# Side-chain preferences of a minibinder against a Chromobacterium DUF2059 protein

A glutamine stands out among the methionines and leucines that line this site on the DUF2059 domain-containing protein from Chromobacterium. On a largely nonpolar, helical surface, it offers hydrogen bonds to both backbone and side chains of a 67-residue minibinder.

Target sequence: MLAAGLCAALFHAGPALAAEDSVAAAKALLQSMRYDEMIVQSMQQMESTMQQQMEQQLWQTLPDCAETPDCKSKASALLQQVLKTQQDYFRSPETRKLMNEMQVQALSKNFSVAEIHEMNAFYQTPTGSKMLRLMPKIMAETGPLLMKDMGQRLLPKLKLQMDEFARQHSAR

Starting binder: MFEELIAFEEKVIAETPSDTEDGRLYKAVVRLAVKSFIEKGTFLRLLSELLPGPFVDFTEDGIKPRR

Predicted structure:
Amino acid sequence: MLAAGLCAALFHAGPALAAEDSVAAAKALLQSMRYDEMIVQSMQQMESTMQQQMEQQLWQTLPDCAETPDCKSKASALLQQVLKTQQDYFRSPETRKLMNEMQVQALSKNFSVAEIHEMNAFYQTPTGSKMLRLMPKIMAETGPLLMKDMGQRLLPKLKLQMDEFARQHSAR
Amino acid sequence: MFEELIAFEEKVIAETPSDTEDGRLYKAVVRLAVKSFIEKGTFLRLLSELLPGPFVDFTEDGIKPRR
Repeated sequence: MLAAGLCAALFHAGPALAAEDSVAAAKALLQSMRYDEMIVQSMQQMESTMQQQMEQQLWQTLPDCAETPDCKSKASALLQQVLKTQQDYFRSPETRKLMNEMQVQALSKNFSVAEIHEMNAFYQTPTGSKMLRLMPKIMAETGPLLMKDMGQRLLPKLKLQMDEFARQHSAR
Repeated sequence: MFEELIAFEEKVIAETPSDTEDGRLYKAVVRLAVKSFIEKGTFLRLLSELLPGPFVDFTEDGIKPRR
């Protein structure tokens, strides 16, 4: 394997070949997982849940509008227009390509080829395949709960810190 | 990313009157839109972080499903 002339070539190409091997392994993993399809299915699940939640919050924020037919119609139309624009963004071929490229880079940068192969082998098992099918549902159910808690407990603290910073700069 | 969205929301709130129905409606929808975008972006990030095996244990005997 390491004949003198071949050793010199391998040493000079080693880091670049290793990086390319990790990238190739990451691409193969994402293809075997059907990552693009999982993203689309996950977004569809989340969009259905979010649309219902957003409409409820809109009427809680604008109760008088909810009882006024002309206002209710305008608010609903604007909300649907904004949600559709977001859906078109996340479902677009450009966004899906970007997400695949980002995931390939994240995997190849943080994991060895051997570790990526272990992930691929696991996801081909019956349990691994089941996890992939159910992961979008589990994430869609748990993600909003964390976001709600962050809004209630974290963001007020960050706002107080930013308000104090602004006050200190104004007092000077 | 989120800094730019927050700045956009703050600009809309500051520049849109609250004394008209259309102004209140627009601001309410923009707040929901920014919230929705942040939730979708956070969800996709979490999904990406969980793919390496967040539901499995790495043991001396190999990768096992988490109980």

The structures are predictions, and every effect on binding comes from a computed interface score rather than an experiment. Each mutant is made from, and compared with, the baseline, meaning the best design so far. Mutations always refer to the binder, whose second helix runs past that target glutamine, Gln86.

## The middle of the second helix

The p.Glu39Gln mutant is level with the baseline by the score. Binder Glu39 lies against target Met50 and Met147, whereas glutamine reaches only Met50. Elsewhere, binder Leu50 gains target Met135, and binder Phe43 loses target Ala140. The negative charge appears dispensable, but glutamate stays.

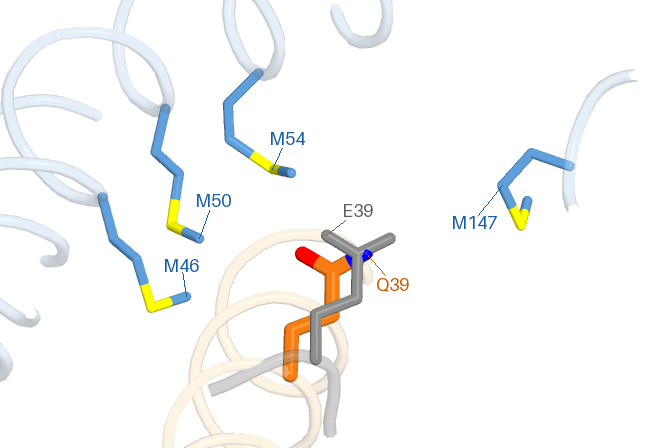
The p.Glu39Gln site, with the old side chain in gray, the new one in orange, and target Met46, Met50, Met54 and Met147 in blue. Only one of the repeated predictions is pictured each time, with dashes for its possible hydrogen bonds; the text counts only contacts that most of the models share.

With p.Phe37His, the score is essentially unchanged. Binder Phe37 touches target Gln86, Tyr89 and Phe90. The smaller, more polar histidine keeps the aromatic partners but leaves Gln86, and binder Lys35 loses target Met54. The position evidently tolerates a polar ring, though the mutation is not kept.

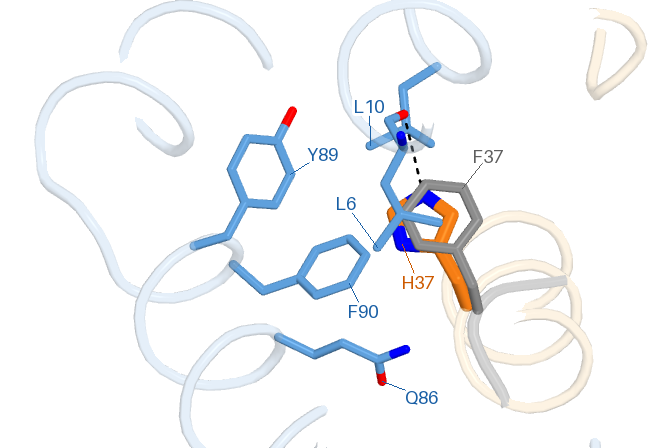
Close-up of p.Phe37His near target Gln86, Tyr89 and Phe90.

The p.Phe37Tyr mutant ties with the baseline, which stands. Like histidine, tyrosine rests against target Tyr89 and Phe90 without touching Gln86. Its added hydroxyl brings no new hydrogen bond to the target.

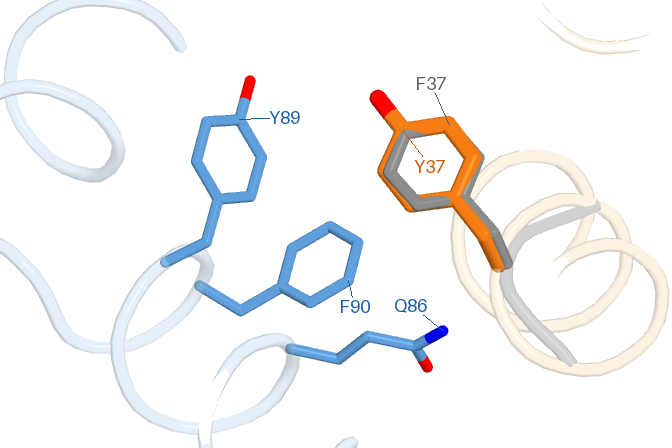
Target Gln86, Tyr89 and Phe90 around p.Phe37Tyr.

## A loop beside the interface

By the score, p.Ile63Leu is neutral and is not retained. Neither isomer makes steady contact with the target from this binder loop, so moving the branch of the side chain probably matters little. Binder Phe43 loses target Ala140 without apparent cost.

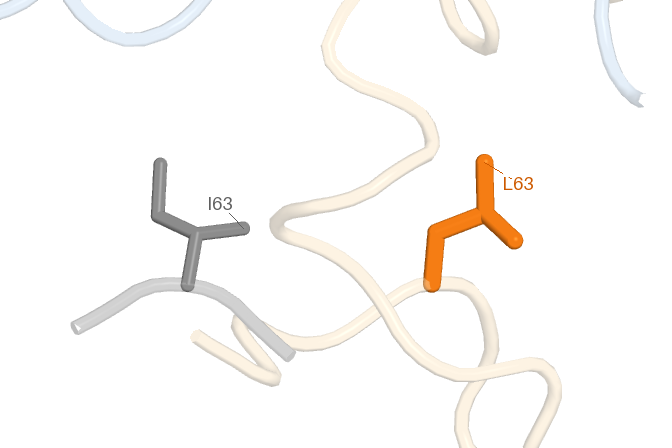
The p.Ile63Leu site, with the old binder laid onto the new pose and no target residue near enough to draw.

## Along the methionine-rich surface

The p.Ile38Trp mutant is inferior by the score and is dropped. Binder Ile38, in the second helix, has no consistent target partner, yet with tryptophan there the complex cannot be modelled reliably. The bulky indole might disturb the binder's fold or its approach to the target, but the contacts do not settle the cause.

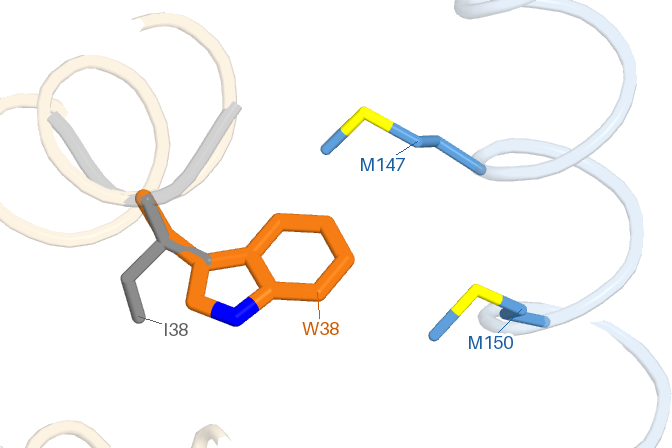
Close-up of p.Ile38Trp with target Met147 and Met150.

Introducing p.Glu39Trp leaves the score about where it was, and the baseline is unchanged. Tryptophan preserves the contacts with target Met50 and Met147 and adds Met46, while binder Lys35 parts from target Met54. Aromatic rings often pair well with methionine, but the wider contact brings no net predicted gain here.

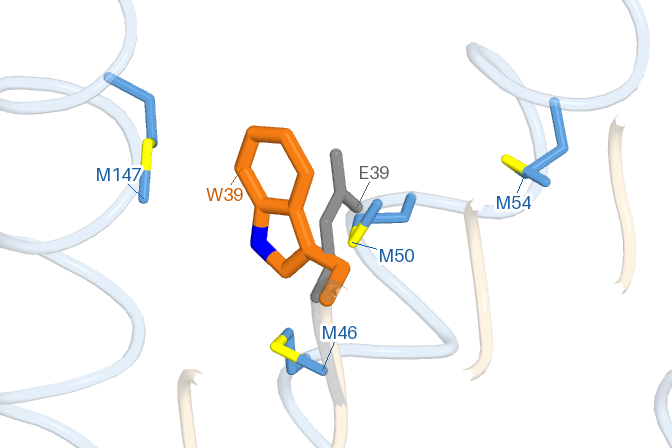
The p.Glu39Trp mutation among target Met46, Met50, Met54 and Met147.

The p.Lys40Pro mutant is far inferior by the score and is discarded. Binder Lys40 lays its long side chain against target Met43, Met46, Met50 and Phe90, and hydrogen-bonds to Gln86. With proline, no dependable arrangement of the complex emerges. Proline lacks both lysine's reach and the backbone amide hydrogen that sustains a helix, so lost contacts and a distorted helix are both plausible causes.

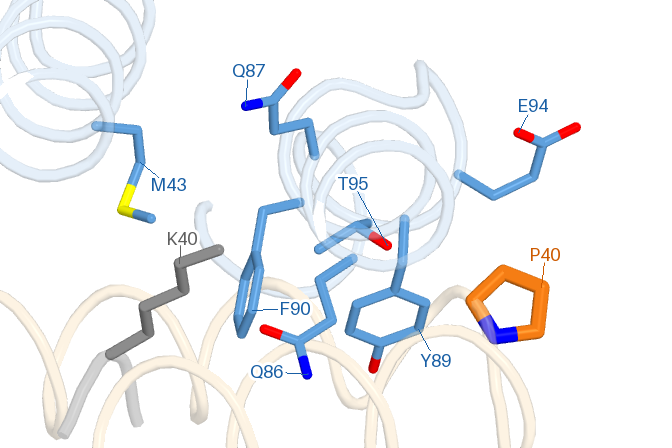
The p.Lys40Pro mutant laid onto the earlier design's pose, near target Met43, Gln86, Tyr89 and Phe90.

For p.Glu39Met, the score shows no appreciable difference. Methionine meets target Met50 and Met147 just as glutamate does. Acidic, amide, aromatic and thioether side chains all fare alike, suggesting that binder position 39 is permissive, and glutamate remains.

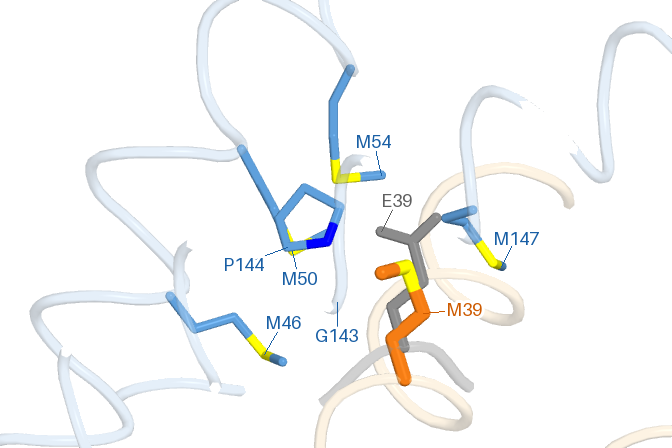
Target Met46, Met50, Met54 and Met147 beside p.Glu39Met.

The p.Phe43Leu mutant is on a par with the baseline and is not adopted. Binder Phe43 contacts target Ser42, Met46, Met139 and Ala140, and leucine exchanges Ala140 for Met43. Farther off, binder Glu21 loses its salt bridge to target Lys74. Flexible methionines can probably accommodate either hydrophobic shape at this position.

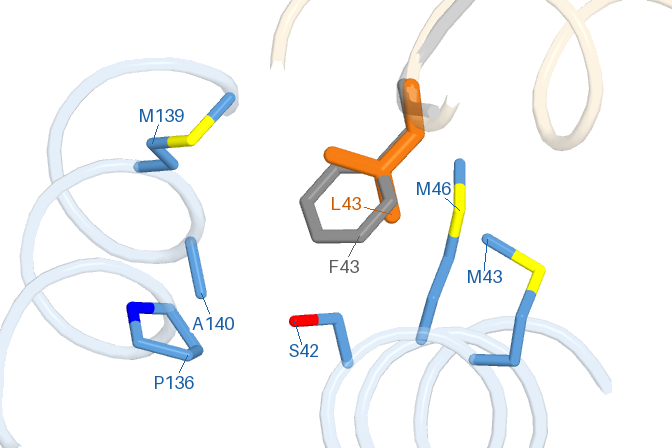
Close-up of p.Phe43Leu with target Ser42, Met43, Met46, Met139 and Ala140.

By the score, p.Leu47Arg is inferior, so leucine stays. Binder Leu47 sits against target Met38 and Met139, while the arginine mutant cannot be placed on the target with confidence. A likely reason is the cost of burying a charged guanidinium group among methionines, which cannot neutralize it.

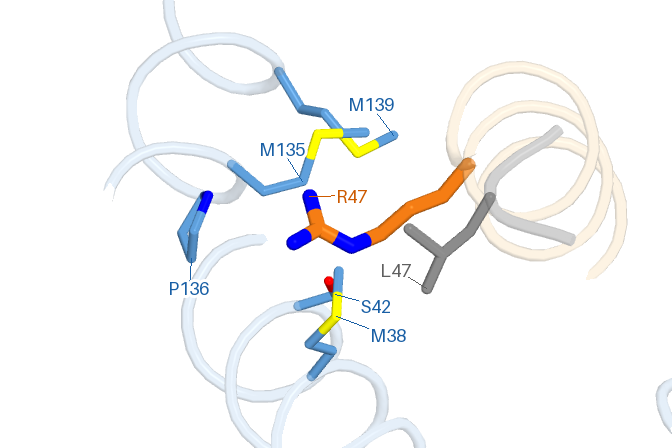
The p.Leu47Arg site with target Met38, Ser42, Met135 and Met139.

## The second helix near target Phe90, Tyr35 and Leu58

The p.Phe37Leu mutant is superior by the score and becomes the baseline. Leucine keeps target Gln86 and Phe90 but gives up Tyr89. Elsewhere, binder Val29 gains target Val82, while binder Lys35 and Phe43 lose target Met54 and Ala140, respectively, and binder Ser48 loses its hydrogen bond to target Tyr35. Since histidine and tyrosine only match phenylalanine, a branched aliphatic side chain may let the helix settle better than a flat ring does.

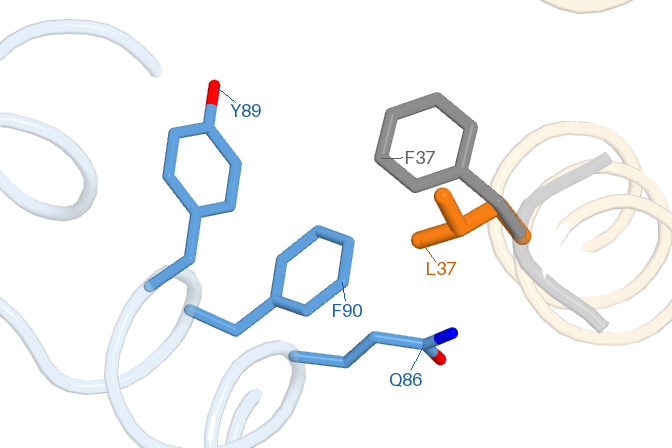
Close-up of p.Phe37Leu with target Gln86, Tyr89 and Phe90.

On this baseline, p.Ser48Asp makes little difference to the score and is set aside. Binder Ser48 hydrogen-bonds to target Gln103, whereas aspartate bonds to target Tyr35 and lies against both residues. Binder Lys40 also picks up target Met46, and the salt bridge from binder Glu21 to target Lys74 disappears. The result looks like an even exchange of polar interactions.

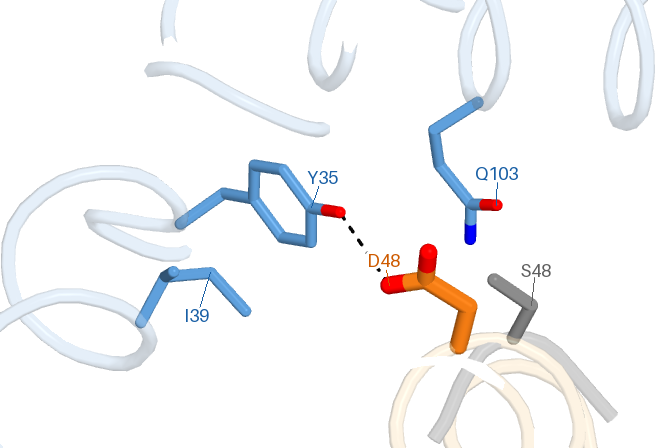
The p.Ser48Asp mutation beside target Tyr35, Ile39 and Gln103.

With p.Leu32Ala, the design is far inferior by the score, and leucine is retained. Binder Leu32 spans target Met54, Gln57 and Leu58, but alanine's methyl group reaches only Met54. The hydrogen bond from binder Ser48 to target Gln103 is lost too. Alanine suits helices well, so the penalty probably reflects nonpolar surface left uncovered rather than a damaged backbone.

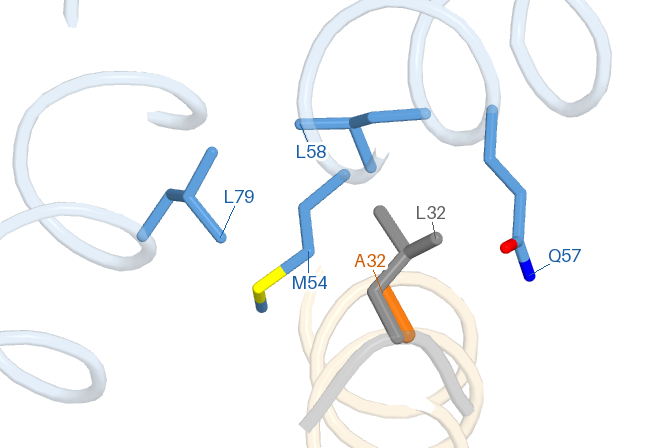
Target Met54, Gln57, Leu58 and Leu79 around p.Leu32Ala.

## The C-terminal end of the second helix

The p.Pro52Phe mutant proves superior by the score and is carried forward. Binder Pro52 touches only target Phe111, whereas phenylalanine reaches target Met33, Tyr35, Gln103 and Leu107 instead. Nearby, binder Leu50 gains target Met135, binder Leu47 and Pro54 lose target Met38 and Met131, respectively, and binder Ser48 no longer hydrogen-bonds to target Gln103. The ring seems to fill a mostly hydrophobic recess beyond proline's reach, outweighing those losses.

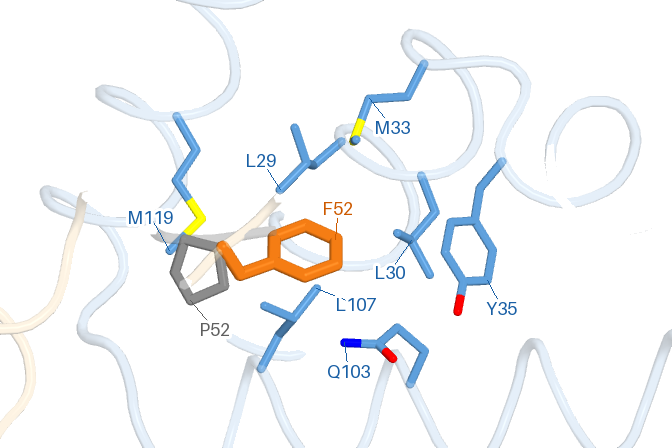
Close-up of p.Pro52Phe with target Leu30, Met33, Tyr35, Gln103 and Leu107.

Repeated with binder Phe52 in place, p.Ser48Asp is indistinguishable from the baseline by the score. Serine now only grazes target Gln103, and aspartate forms a hydrogen bond to target Tyr35. That bond may merely repay the cost of stripping water from the carboxylate. Serine stays.

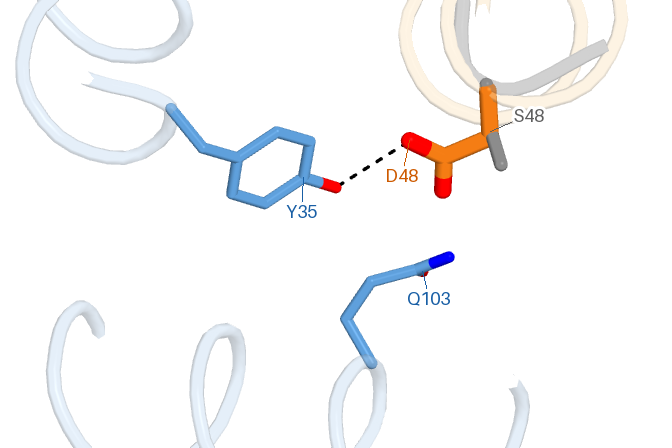
The p.Ser48Asp site with target Tyr35 and Gln103.

## The N-terminal end of the second helix

By the score, p.Leu25Ile is superior, and it joins the baseline. Binder Leu25 contacts target Lys74, Ala75 and Leu78, and isoleucine trades Leu78 for Cys71. Because size and hydrophobicity hardly change, shape is the likely explanation: branching closer to the backbone may fit this stretch of target helix better.

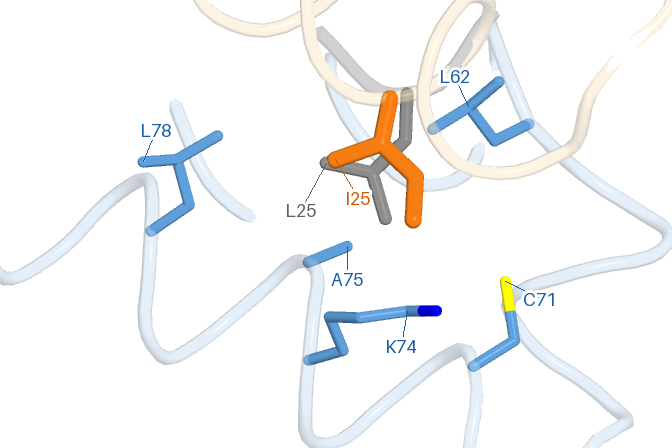
Target Leu62, Cys71, Lys74, Ala75 and Leu78 around p.Leu25Ile.

The p.Val29Ile mutant scores about the same as the baseline and is not kept. Binder Val29 already meets target Leu78, Leu79 and Val82, and isoleucine extends this to Ala75. Valine apparently covers the patch adequately, with room for an extra carbon but no need of it.

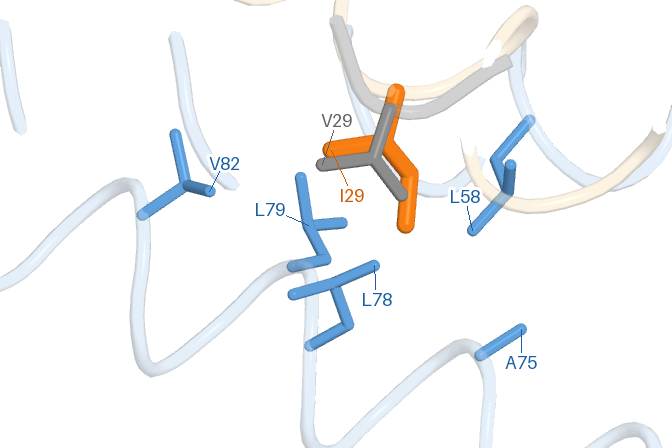
Close-up of p.Val29Ile with target Ala75, Leu78, Leu79 and Val82.

The p.Tyr26Lys mutant is superior by the score and is retained. Tyrosine and lysine both merely brush target Leu78, and elsewhere binder Phe55 loses target Tyr123. These contacts do not explain the gain.

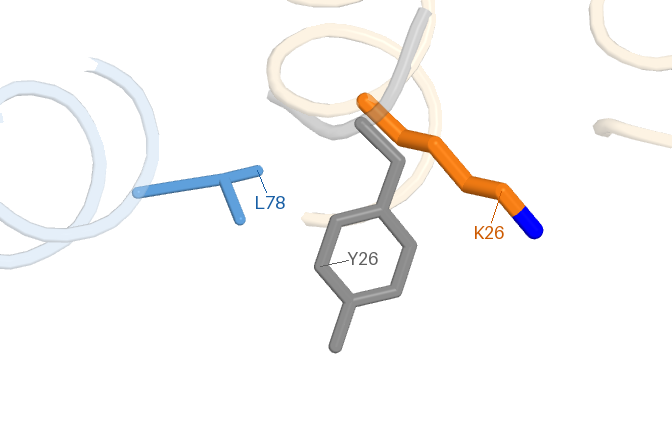
The p.Tyr26Lys mutation near target Leu78.

## The interface as a whole

The best design is p.Leu25Ile + p.Tyr26Lys + p.Phe37Leu + p.Pro52Phe. It is far superior to the starting binder by the score, and its interface is predicted with confidence.

Final binder: MFEELIAFEEKVIAETPSDTEDGRIKKAVVRLAVKSLIEKGTFLRLLSELLFGPFVDFTEDGIKPRR

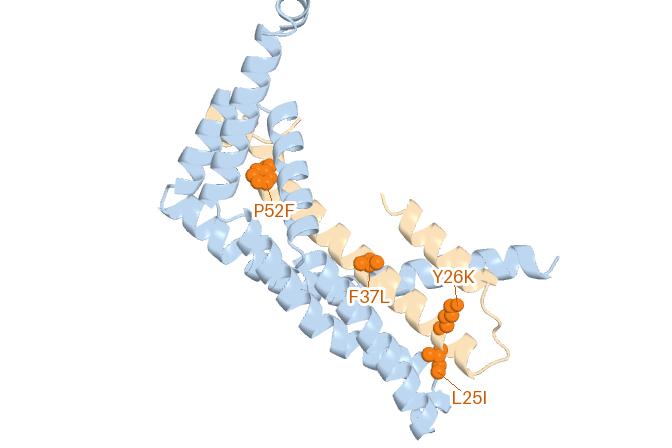
The whole final complex, with the target in pale blue, the binder in pale orange and the side chains that differ from the start as orange spheres.

Against this target, the predictions favor a long hydrophobic helix face with a few polar anchors. At one end, binder Glu21 and Asp22 form salt bridges with target Lys74, isoleucine is preferred to leucine at binder position 25, and valine or isoleucine serves at 29. Lysine is preferred to tyrosine at 26, for reasons that remain unclear.

In the middle, the favored binder keeps a full-sized leucine at 32, against target Met54 and Leu58, and carries leucine rather than a ring at 37. Target Gln86 hydrogen-bonds with binder Ser36, Lys40 and the backbone of Ala33. Farther along, binder Phe43, Leu44, Leu47, Leu50 and Leu51 cover the target's methionines, with leucine an equal alternative at 43, and binder Phe52 reaches toward target Tyr35 and Leu107.

The substitutions examined at binder positions 39, 48 and 63 leave predicted binding much the same. What the predictions argue against is trimming position 32 to alanine, placing tryptophan at 38, interrupting the helix with proline at 40, or bringing arginine's charge into the methionine patch at 47.